A helix glutamate stood out in the site on this bacterial zinc-binding protein, ringed by lysine, asparagine and tyrosine side chains of the starting antibody Fv. All structures were modeled rather than measured, so every effect on binding is a prediction.

Target: MLDAICLQPCLGINDNLTTIGRQACYAAHLRLGPDKSHLGCAPALYAEVEEDVDFVRNDWVIAVESCEKECANHLVEEKKGQVHATVRVDQFLQQAGFDVPSLPREHAPLTHPAVVAVADEIVRVAGELAGREAP

Starting Fv: VH: EVQLQQSGPELVKPGASVKISCKASGYTFTLFKIHWVKQSHGKSLEWVGYTNTYNGYTGYNQKFKSKATLTLDNSSRTAYMELRSLTSEDSAVYYCVRLNRSRSPEASYYWGQGTTLTVSS VL: DIKMTQSPSSMYASLGERVTITCKASQGISDELSWFQQKPGKSPKTLIYRASQLADGVPSRFSGSGSGQDYSLTISSLEYEDMGIYYCLQDYSDPDTFGAGTKLELK

Predicted structure:
Amino acid sequence: MLDAICLQPCLGINDNLTTIGRQACYAAHLRLGPDKSHLGCAPALYAEVEEDVDFVRNDWVIAVESCEKECANHLVEEKKGQVHATVRVDQFLQQAGFDVPSLPREHAPLTHPAVVAVADEIVRVAGELAGREAP
Amino acid sequence: EVQLQQSGPELVKPGASVKISCKASGYTFTLFKIHWVKQSHGKSLEWVGYTNTYNGYTGYNQKFKSKATLTLDNSSRTAYMELRSLTSEDSAVYYCVRLNRSRSPEASYYWGQGTTLTVSS
Amino acid sequence: DIKMTQSPSSMYASLGERVTITCKASQGISDELSWFQQKPGKSPKTLIYRASQLADGVPSRFSGSGSGQDYSLTISSLEYEDMGIYYCLQDYSDPDTFGAGTKLELK
């Protein structure tokens, strides 16, 4: 059985970078497909829901972080999971030349240019992990 | 091929410290945690703790928290376990182990060859 | 801590015999169980991971089964090289814990 990709976002609320990151995870999930990817649910993982614990322990895990605190990395570690790659939305968008303060805070469509850019990076990282599956 | 190469046997006096190394090869070092296991003569295996090679986090069995310090050097793909304030109770074979795997066929656990520690006055 | 109760502690068996070793966890461990073989003077070798998955290079006479709290390792037809000590390990909850081992000896 090929490994799936677990997309584990920082689910902070009322913040533009977390809004973009969350929406990018949804867009990346749609592109990868439900057979190849899972969306991580931070509250379910905290509560040790068996399915969500299984995702972080047995999938390739991409943490999608909005800031240097990297809360998703910490939660996965606390639940005995393994993060295999991290997408820093803050650093990525800044390096890509987005005007971060002007990004939408409460809602962004999946077609928003910042969402698409982060989703592209998530998909690229997923492909990189799949290529390293058999060393 | 996956390999975990441990440092050689140690003979030390009580009260000293020792640092055991575990050099990994044959895989992407940051993708898998390195665990440490103690095997005392005539006793079962005991988990000491781990280092997450991706982010540097460490976790310890509470029994070993005051005894062991786990560190790593990503540039040399090497994990370390330092044992301090040694007593005869610390004499054992210590293994590093690559654990924490997904459903992938690569989810096998790989063991180092072991490092024998003898604490003798 | 999750206690792993491994049985039997030792056993004798004949070549070609079917051998079964069991581990019982003190709580459910969601198939996060591995089996290891250790020969005298050697490091452990992984046989089974995730309760039932055969590790690379391990002969097909080895199999693992079980779920929840109850797990088994089976050798379908014992061979001379199968002598040694067998351990189970749960890595579901910290600290990881091992069974006490089963020493397998030829009659």
């Amino acid at each position: 059985m090929l490994d799936a990709i677990c997309l584990q976002p920082c689910l902070g609320i009322n913040d533009n970078l977390t809004t973009i990151g969350r929406q990018a995870c949804y867009a990346a999930h749609l592109r990868l497909g439900p057979d190849k990817s899972h969306l991580g649910c931070a509250p379910a993982l905290y509560a040790e829901v068996e399915e969500d614990v299984d995702f972080v322990r047995n999938d390739w895990v991409i943490a999608v972080e909005s800031c240097e605190k990297e809360c998703a990395n910490h939660l996965v570690e606390e639940k005995k999971g393994q993060v295999h790659a991290t997408v820093r939305v803050d650093q990525f968008l800044q390096q890509a030349g987005f005007d971060v303060p002007s990004l939408p805070r409460e809602h962004a469509p999946l077609t928003h240019p910042a969402v698409v850019a982060v989703a592209d990076e998530i998909v690229r990282v997923a492909g990189e992990l799949a290529g390293r599956e058999a060393p | 091929e996956v390999q975990l190469q441990q440092s050689g046997p140690e003979l030390v006096k009580p009260g000293a410290s020792v640092k055991i190394s575990c050099k990994a090869s044959g895989y992407t070092f940051t993708l898998f945690k390195i665990h440490w296991v103690k095997q005392s003569h005539g006793k079962s295996l005991e988990w000491v703790g781990y280092t997450n090679t991706y982010n540097g986090y460490t976790g310890y069995n509470q029994k070993f928290k005051s005894k062991a310090t786990l560190t790593l050097d990503n540039s040399s793909r090497t994990a370390y376990m330092e044992l301090r304030s040694l007593t005869s109770e610390d004499s054992a074979v210590y293994y590093c182990v690559r654990l924490n795997r997904s459903r992938s066929p690569e989810a096998s656990y790989y063991w180092g060859q072991g490092t024998t520690l003898t604490v003798s006055s | 801590d999750i206690k792993m109760t491994q049985s039997p502690s030792s056993m004798y068996a004949s070549l070609g015999e079917r051998v079964t070793i069991t581990c019982k966890a003190s709580q459910g461990i969601s198939d996060e169980l591995s089996w290891f073989q250790q020969k005298p003077g050697k490091s452990p070798k992984t046989l089974i991971y995730r309760a039932s998955q055969l590790a690379d290079g391990v002969p097909s006479r080895f199999s693992g089964s079980g779920s929840g709290q109850d797990y088994s390792l089976t050798i379908s037809s014992l061979e001379y090289e199968d002598m040694g000590i067998y351990y189970c390990l749960q890595d579901y909850s910290d600290p990881d814990t091992f069974g006490a081992g089963t020493k397998l000896e030829l009659k």

Numbering is sequential along each chain and follows no antibody scheme. Binder residues are marked VH or VL, and unmarked residues belong to the target. Each mutant was compared with the parent sequence, the best design up to that point.

## Mutant 1: VH Tyr54

The prediction for histidine in place of VH Tyr54 was, in summary, a neutral change. The tyrosine had rested against Val83, His84 and Ala85 and hydrogen-bonded to the side chain and backbone of Thr86. Histidine retained Val83, Ala85 and the side-chain bond, while VH Asn55 gained a bond to Asn73 and contacts with Asp54 and Asn58 lapsed elsewhere. The smaller ring seemed an adequate substitute, but was not carried forward.

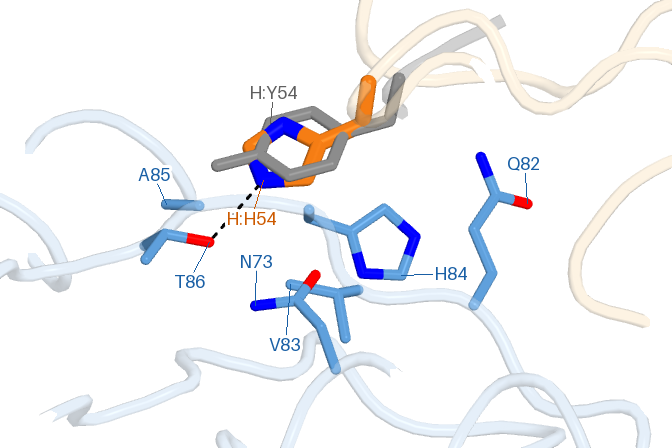
Histidine (orange) in place of VH Tyr54 (gray), with target residues including Val83, Ala85 and Thr86 in blue. Each close-up shows one of several predicted models, with close polar atoms joined by dashes; the text counts only contacts that most of the models share.

## Mutant 2: VH Asn52

With arginine introduced in place of VH Asn52, binding was predicted to weaken greatly. The asparagine had hydrogen-bonded to Glu77 and Gln82. The mutant could not be placed reliably, so its contacts were unknown. Although arginine complements glutamate in charge, it may have been too long for this space.

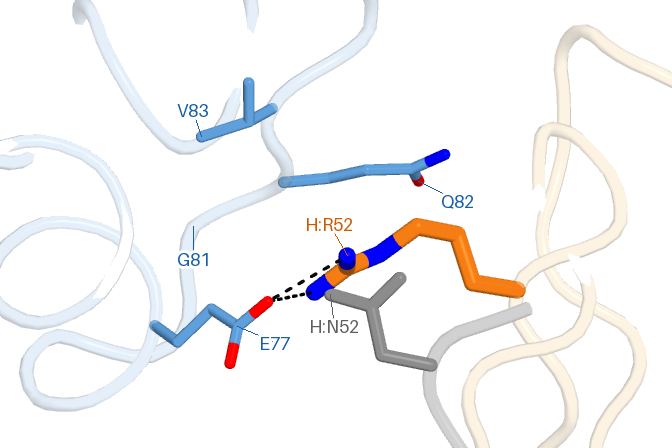
Arginine in place of VH Asn52, shown with Glu77, Gly81, Gln82 and Val83.

## Mutant 3: VH Asn52

Tyrosine in place of VH Asn52 was examined next, and the predicted call was sharply reduced binding. Again, no dependable bound arrangement emerged. As both a charged and an aromatic replacement fared badly, the bonds to Glu77 and Gln82 probably called for a compact polar side chain.

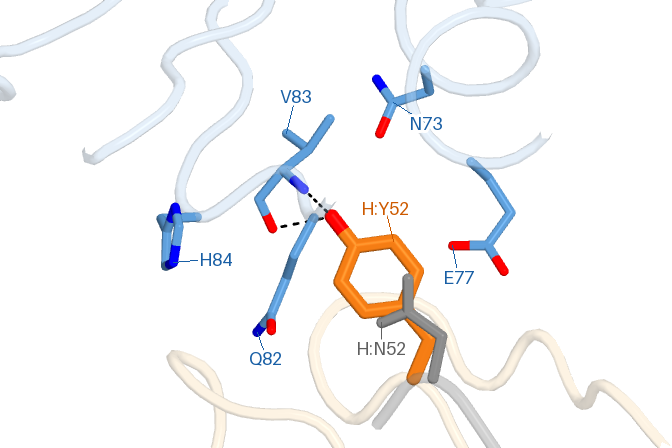
Tyrosine in place of VH Asn52, shown with Asn73, Glu77 and Gln82.

## Mutant 4: VH Tyr54

With aspartate in place of VH Tyr54, the complex was expected to form far less readily. The model was too uncertain to assign new contacts. A short, charged side chain would plausibly be a poor substitute for a ring lying across Val83, His84 and Ala85.

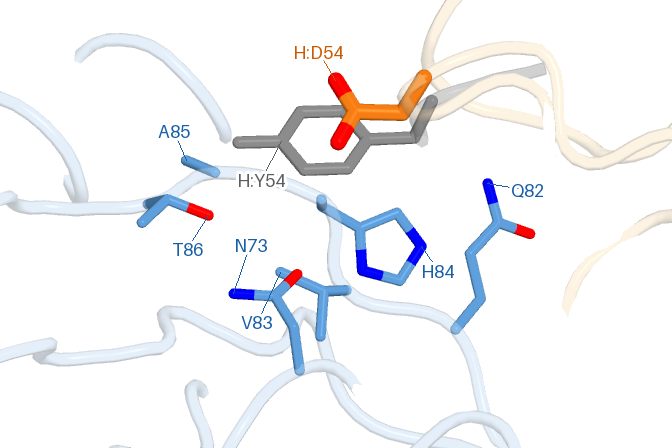
Aspartate in place of VH Tyr54, shown with Val83, His84, Ala85 and Thr86.

## Mutant 5: VL Glu32

Tyrosine in place of VL Glu32 amounted to a predicted improvement. The glutamate had only grazed Arg57 and Asn58, whereas tyrosine lay against Arg57 and hydrogen-bonded to Asp54 and Asn58. A neutral ring able to donate a hydrogen bond likely suited the surroundings of Asp54 better than another acid. VH Arg103 lost its salt bridge to Asp54 and its backbone bond to Asn58, yet this mutant became the parent sequence.

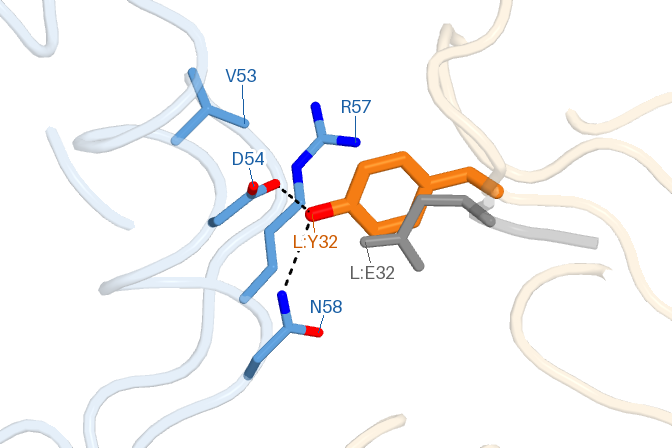
Tyrosine in place of VL Glu32, shown with Asp54, Arg57 and Asn58.

## Mutant 6: VH Asn100 and Ser102

When glycines were introduced in place of VH Asn100 and VH Ser102, predicted binding stayed about the same. VH position 100 had no stable target contact before or after. VH position 102 gave up a hydrogen bond to Asn58, perhaps offset by new packing of VH Leu31 against Arg132. Neither glycine was kept.

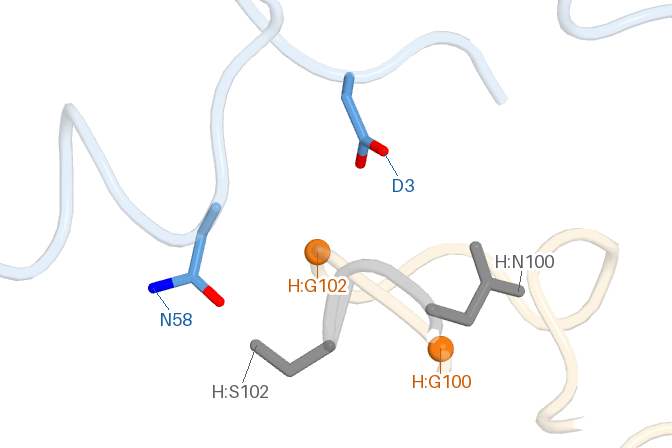
Glycines in place of VH Asn100 and VH Ser102, shown with Asp3 and Asn58.

## Mutant 7: VH Leu31 and Glu106

Serine in place of VH Leu31 was tested with aspartate in place of VH Glu106, and the prediction was reduced binding. The leucine had nestled against Trp60 and His84, while serine offered only a backbone hydrogen bond to His84. Neither acid at VH position 106 engaged the target steadily. Lost nonpolar packing was the likelier cause, although the mutations were not separated.

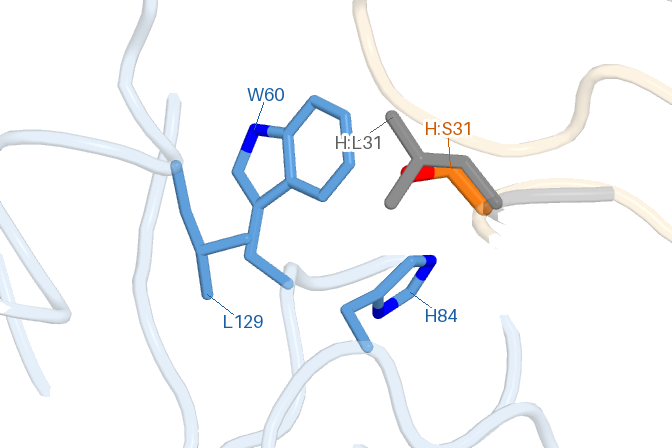
Serine in place of VH Leu31, shown with Trp60, His84 and Leu129.

## Mutant 8: VH Thr28 and Tyr54

With valine in place of VH Thr28 and leucine in place of VH Tyr54, the complex was predicted to form less readily. The threonine had lacked a steady partner, and both the valine and VH Leu31 now reached Arg132. VH Leu54 still touched Val83 and His84 but lost Ala85 and the bonds to Thr86, which may have outweighed those gains.

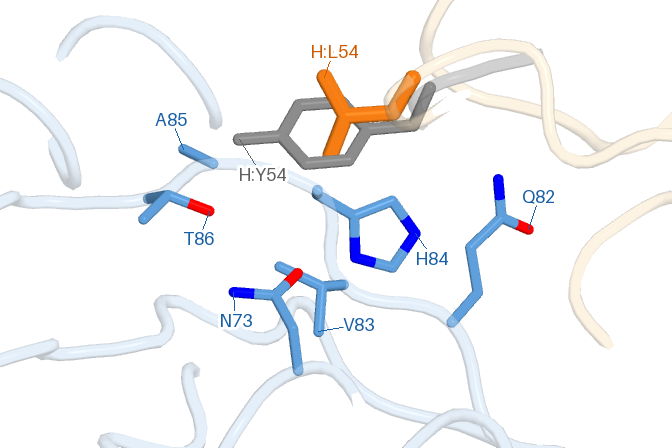
Leucine in place of VH Tyr54, shown with Val83, His84, Ala85 and Thr86.

## Mutant 9: VH Tyr54

On its own, leucine in place of VH Tyr54 was a predicted setback. The same contacts with Ala85 and Thr86 disappeared, although VH Leu31 met Arg132 and VH Arg101 met Arg57. This mutation could therefore account for the preceding result, suggesting that nonpolar bulk could not replace a flat, hydrogen-bonding ring.

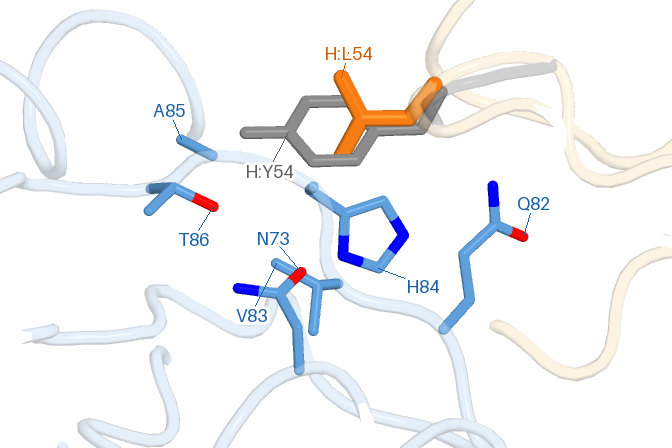
Leucine in place of VH Tyr54, shown with Asn73 and Gln82 through Thr86.

## Mutant 10: VH Lys33 and Tyr54

When glutamine was introduced in place of VH Lys33 and histidine in place of VH Tyr54, binding was predicted to improve. Glutamine exchanged the lysine's salt bridge with Glu77 for a hydrogen bond, stayed against Gln82 and released the Gly81 backbone. Histidine preserved all the tyrosine's contacts and also leaned on Thr86. Nearby, VH Asn52 bonded to the Val83 backbone, VH Asn55 bonded to Asn73, and VH Leu31 traded His84 for Arg132.

Histidine alone had been neutral in an earlier background, so the gain may have come from glutamine or from the combination. Both mutations entered the parent sequence.

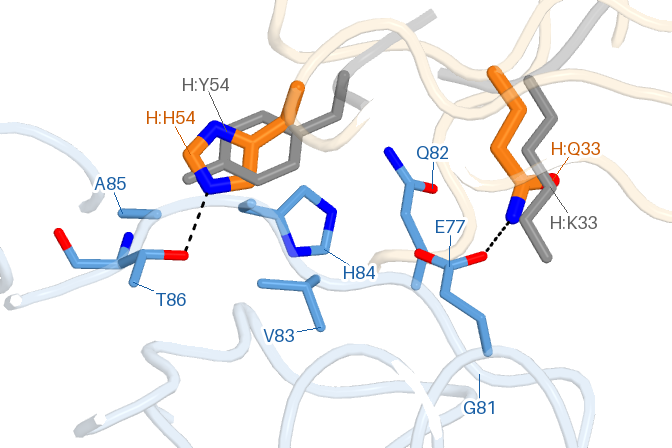
Glutamine in place of VH Lys33 and histidine in place of VH Tyr54, shown with Glu77 and Gly81 through Thr86.

## Mutant 11: VH Ser102

Glycine in place of VH Ser102 was examined alone, and the predicted call was essentially unchanged binding. In this parent sequence the serine sat against Trp60, while glycine merely brushed that residue and its neighbors. The side chain apparently contributed little, but the serine was retained.

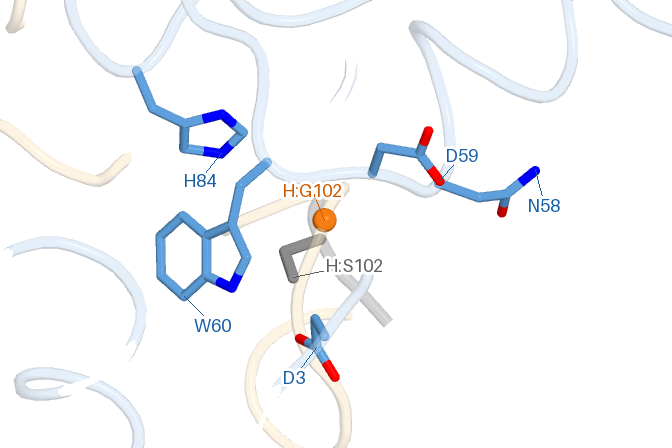
Glycine in place of VH Ser102, shown with Asp3, Asn58, Asp59 and Trp60.

## Mutant 12: VH Ser104

With threonine in place of VH Ser104, the complex was expected to form about as readily. A backbone hydrogen bond to Asp3 gave way to packing against Trp60 and Glu133. The exchange appeared roughly even, and the mutation was not adopted.

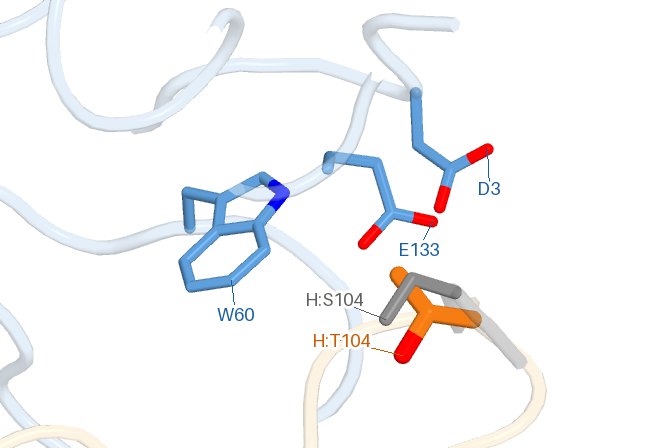
Threonine in place of VH Ser104, shown with Asp3, Trp60 and Glu133.

## Mutant 13: VH Gln33 and Asn100

Lysine in place of VH Gln33, together with glutamine in place of VH Asn100, was a large predicted setback. Lysine recovered its salt bridge to Glu77 and its bond to Gly81. VH Gln100 kept the asparagine's bond to His84 but not its contact with Trp60. Despite some gains elsewhere, VH Asn52 lost the Val83 backbone, and VH His54 lost His84 and the Thr86 backbone. Either longer side chain might have disturbed the fit along this stretch.

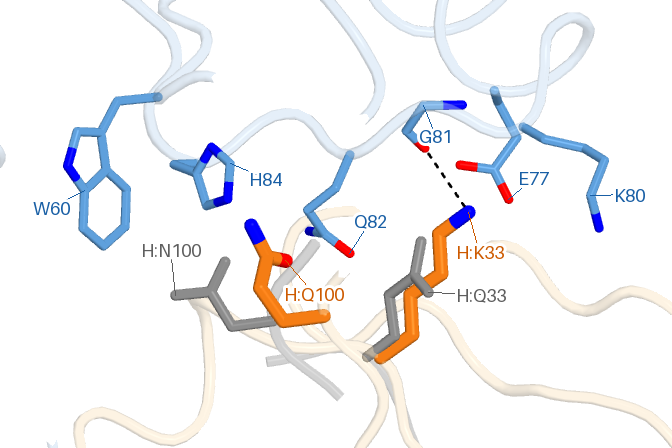
Lysine in place of VH Gln33 and glutamine in place of VH Asn100, shown with Trp60, Glu77, Gln82 and His84.

## Mutant 14: VH Asn100 and VL Arg50

With serine introduced in place of VH Asn100 and threonine in place of VL Arg50, binding was predicted to weaken. Serine lost Trp60 and His84 and only skimmed Gln82, while threonine lost the arginine's hydrogen bonds to Asn58 and the Arg57 backbone. VH Arg101 also left Lys80, Gly81 and Gln82 and approached the like-charged Arg57. Both replacements may have been too short, but their separate effects were unresolved.

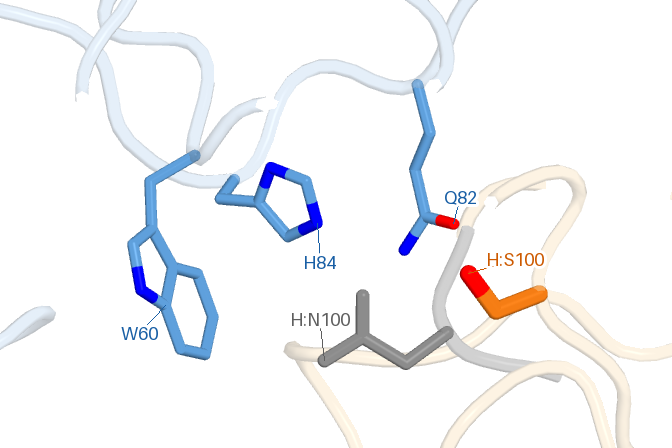
Serine in place of VH Asn100, shown with Trp60, Gln82 and His84.

## Mutant 15: VH Thr28

Aspartate in place of VH Thr28 was tested, with little predicted effect on binding. A hydrogen bond to Arg132 became a salt bridge, whose benefit may have been canceled by the cost of stripping water from the charges. The parent sequence was unchanged.

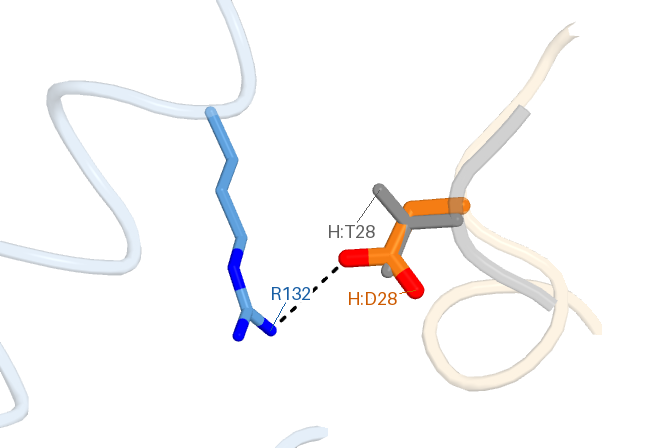
Aspartate in place of VH Thr28, shown with Arg132.

## Mutant 16: VH Leu31 and Glu106

With proline in place of VH Leu31 and tyrosine in place of VH Glu106, the complex was predicted to form less readily. Proline kept the backbone bond to Gln82 but touched His84 instead of Trp60 and Arg132. Tyrosine swapped contact with Pro135 for a bond to the Ala134 backbone, and VL Arg50 lost its bond to Arg57. As in mutant 7, lost Trp60 packing was a plausible cause that was not isolated.

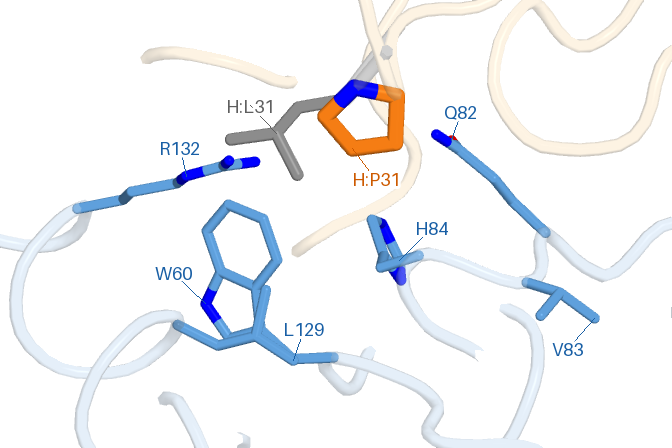
Proline in place of VH Leu31, shown with Trp60, Gln82, His84 and Arg132.

## Final design and target preferences

The best design was mutant 10, which carried tyrosine in place of VL Glu32, glutamine in place of VH Lys33 and histidine in place of VH Tyr54. It was predicted to bind far better than the starting Fv, and its interface was modeled with confidence.

Final Fv: VH: EVQLQQSGPELVKPGASVKISCKASGYTFTLFQIHWVKQSHGKSLEWVGYTNTHNGYTGYNQKFKSKATLTLDNSSRTAYMELRSLTSEDSAVYYCVRLNRSRSPEASYYWGQGTTLTVSS VL: DIKMTQSPSSMYASLGERVTITCKASQGISDYLSWFQQKPGKSPKTLIYRASQLADGVPSRFSGSGSGQDYSLTISSLEYEDMGIYYCLQDYSDPDTFGAGTKLELK

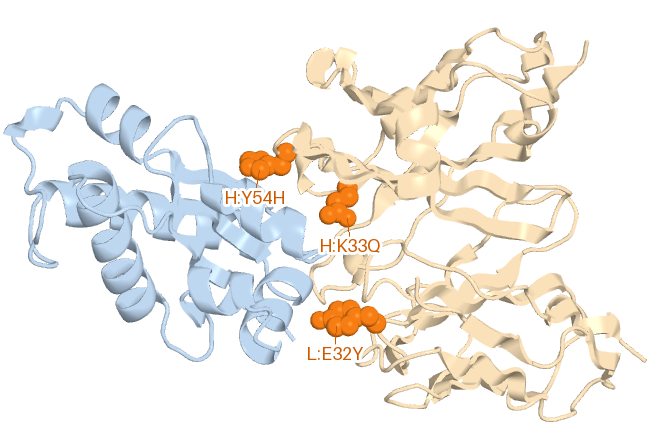
The whole final complex, with the target pale blue, the binder pale orange and the side chains that differ from the start as orange spheres.

The predictions favored hydrogen-bonding rings at two places: tyrosine at VL position 32 against Asp54, Arg57 and Asn58, and histidine or tyrosine at VH position 54 along Val83 to Thr86. Around Glu77 they favored neutral amides, namely compact VH Asn52 and, alongside VH His54, VH Gln33. Paired mutations gave more tentative support to keeping VH Leu31 and VH Asn100 against Trp60, and VL Arg50 at Asn58. Salt bridges from VL Asp94 and VL Asp96 to Lys80, and from VH Arg103 to Asp59, were present but never varied.

VH positions 28, 102 and 104 tolerated the small changes tried, without gain. The predictions argued against leucine at VH position 54, and more strongly against aspartate there, bulky side chains at VH position 52, and VH Lys33 combined with VH Gln100.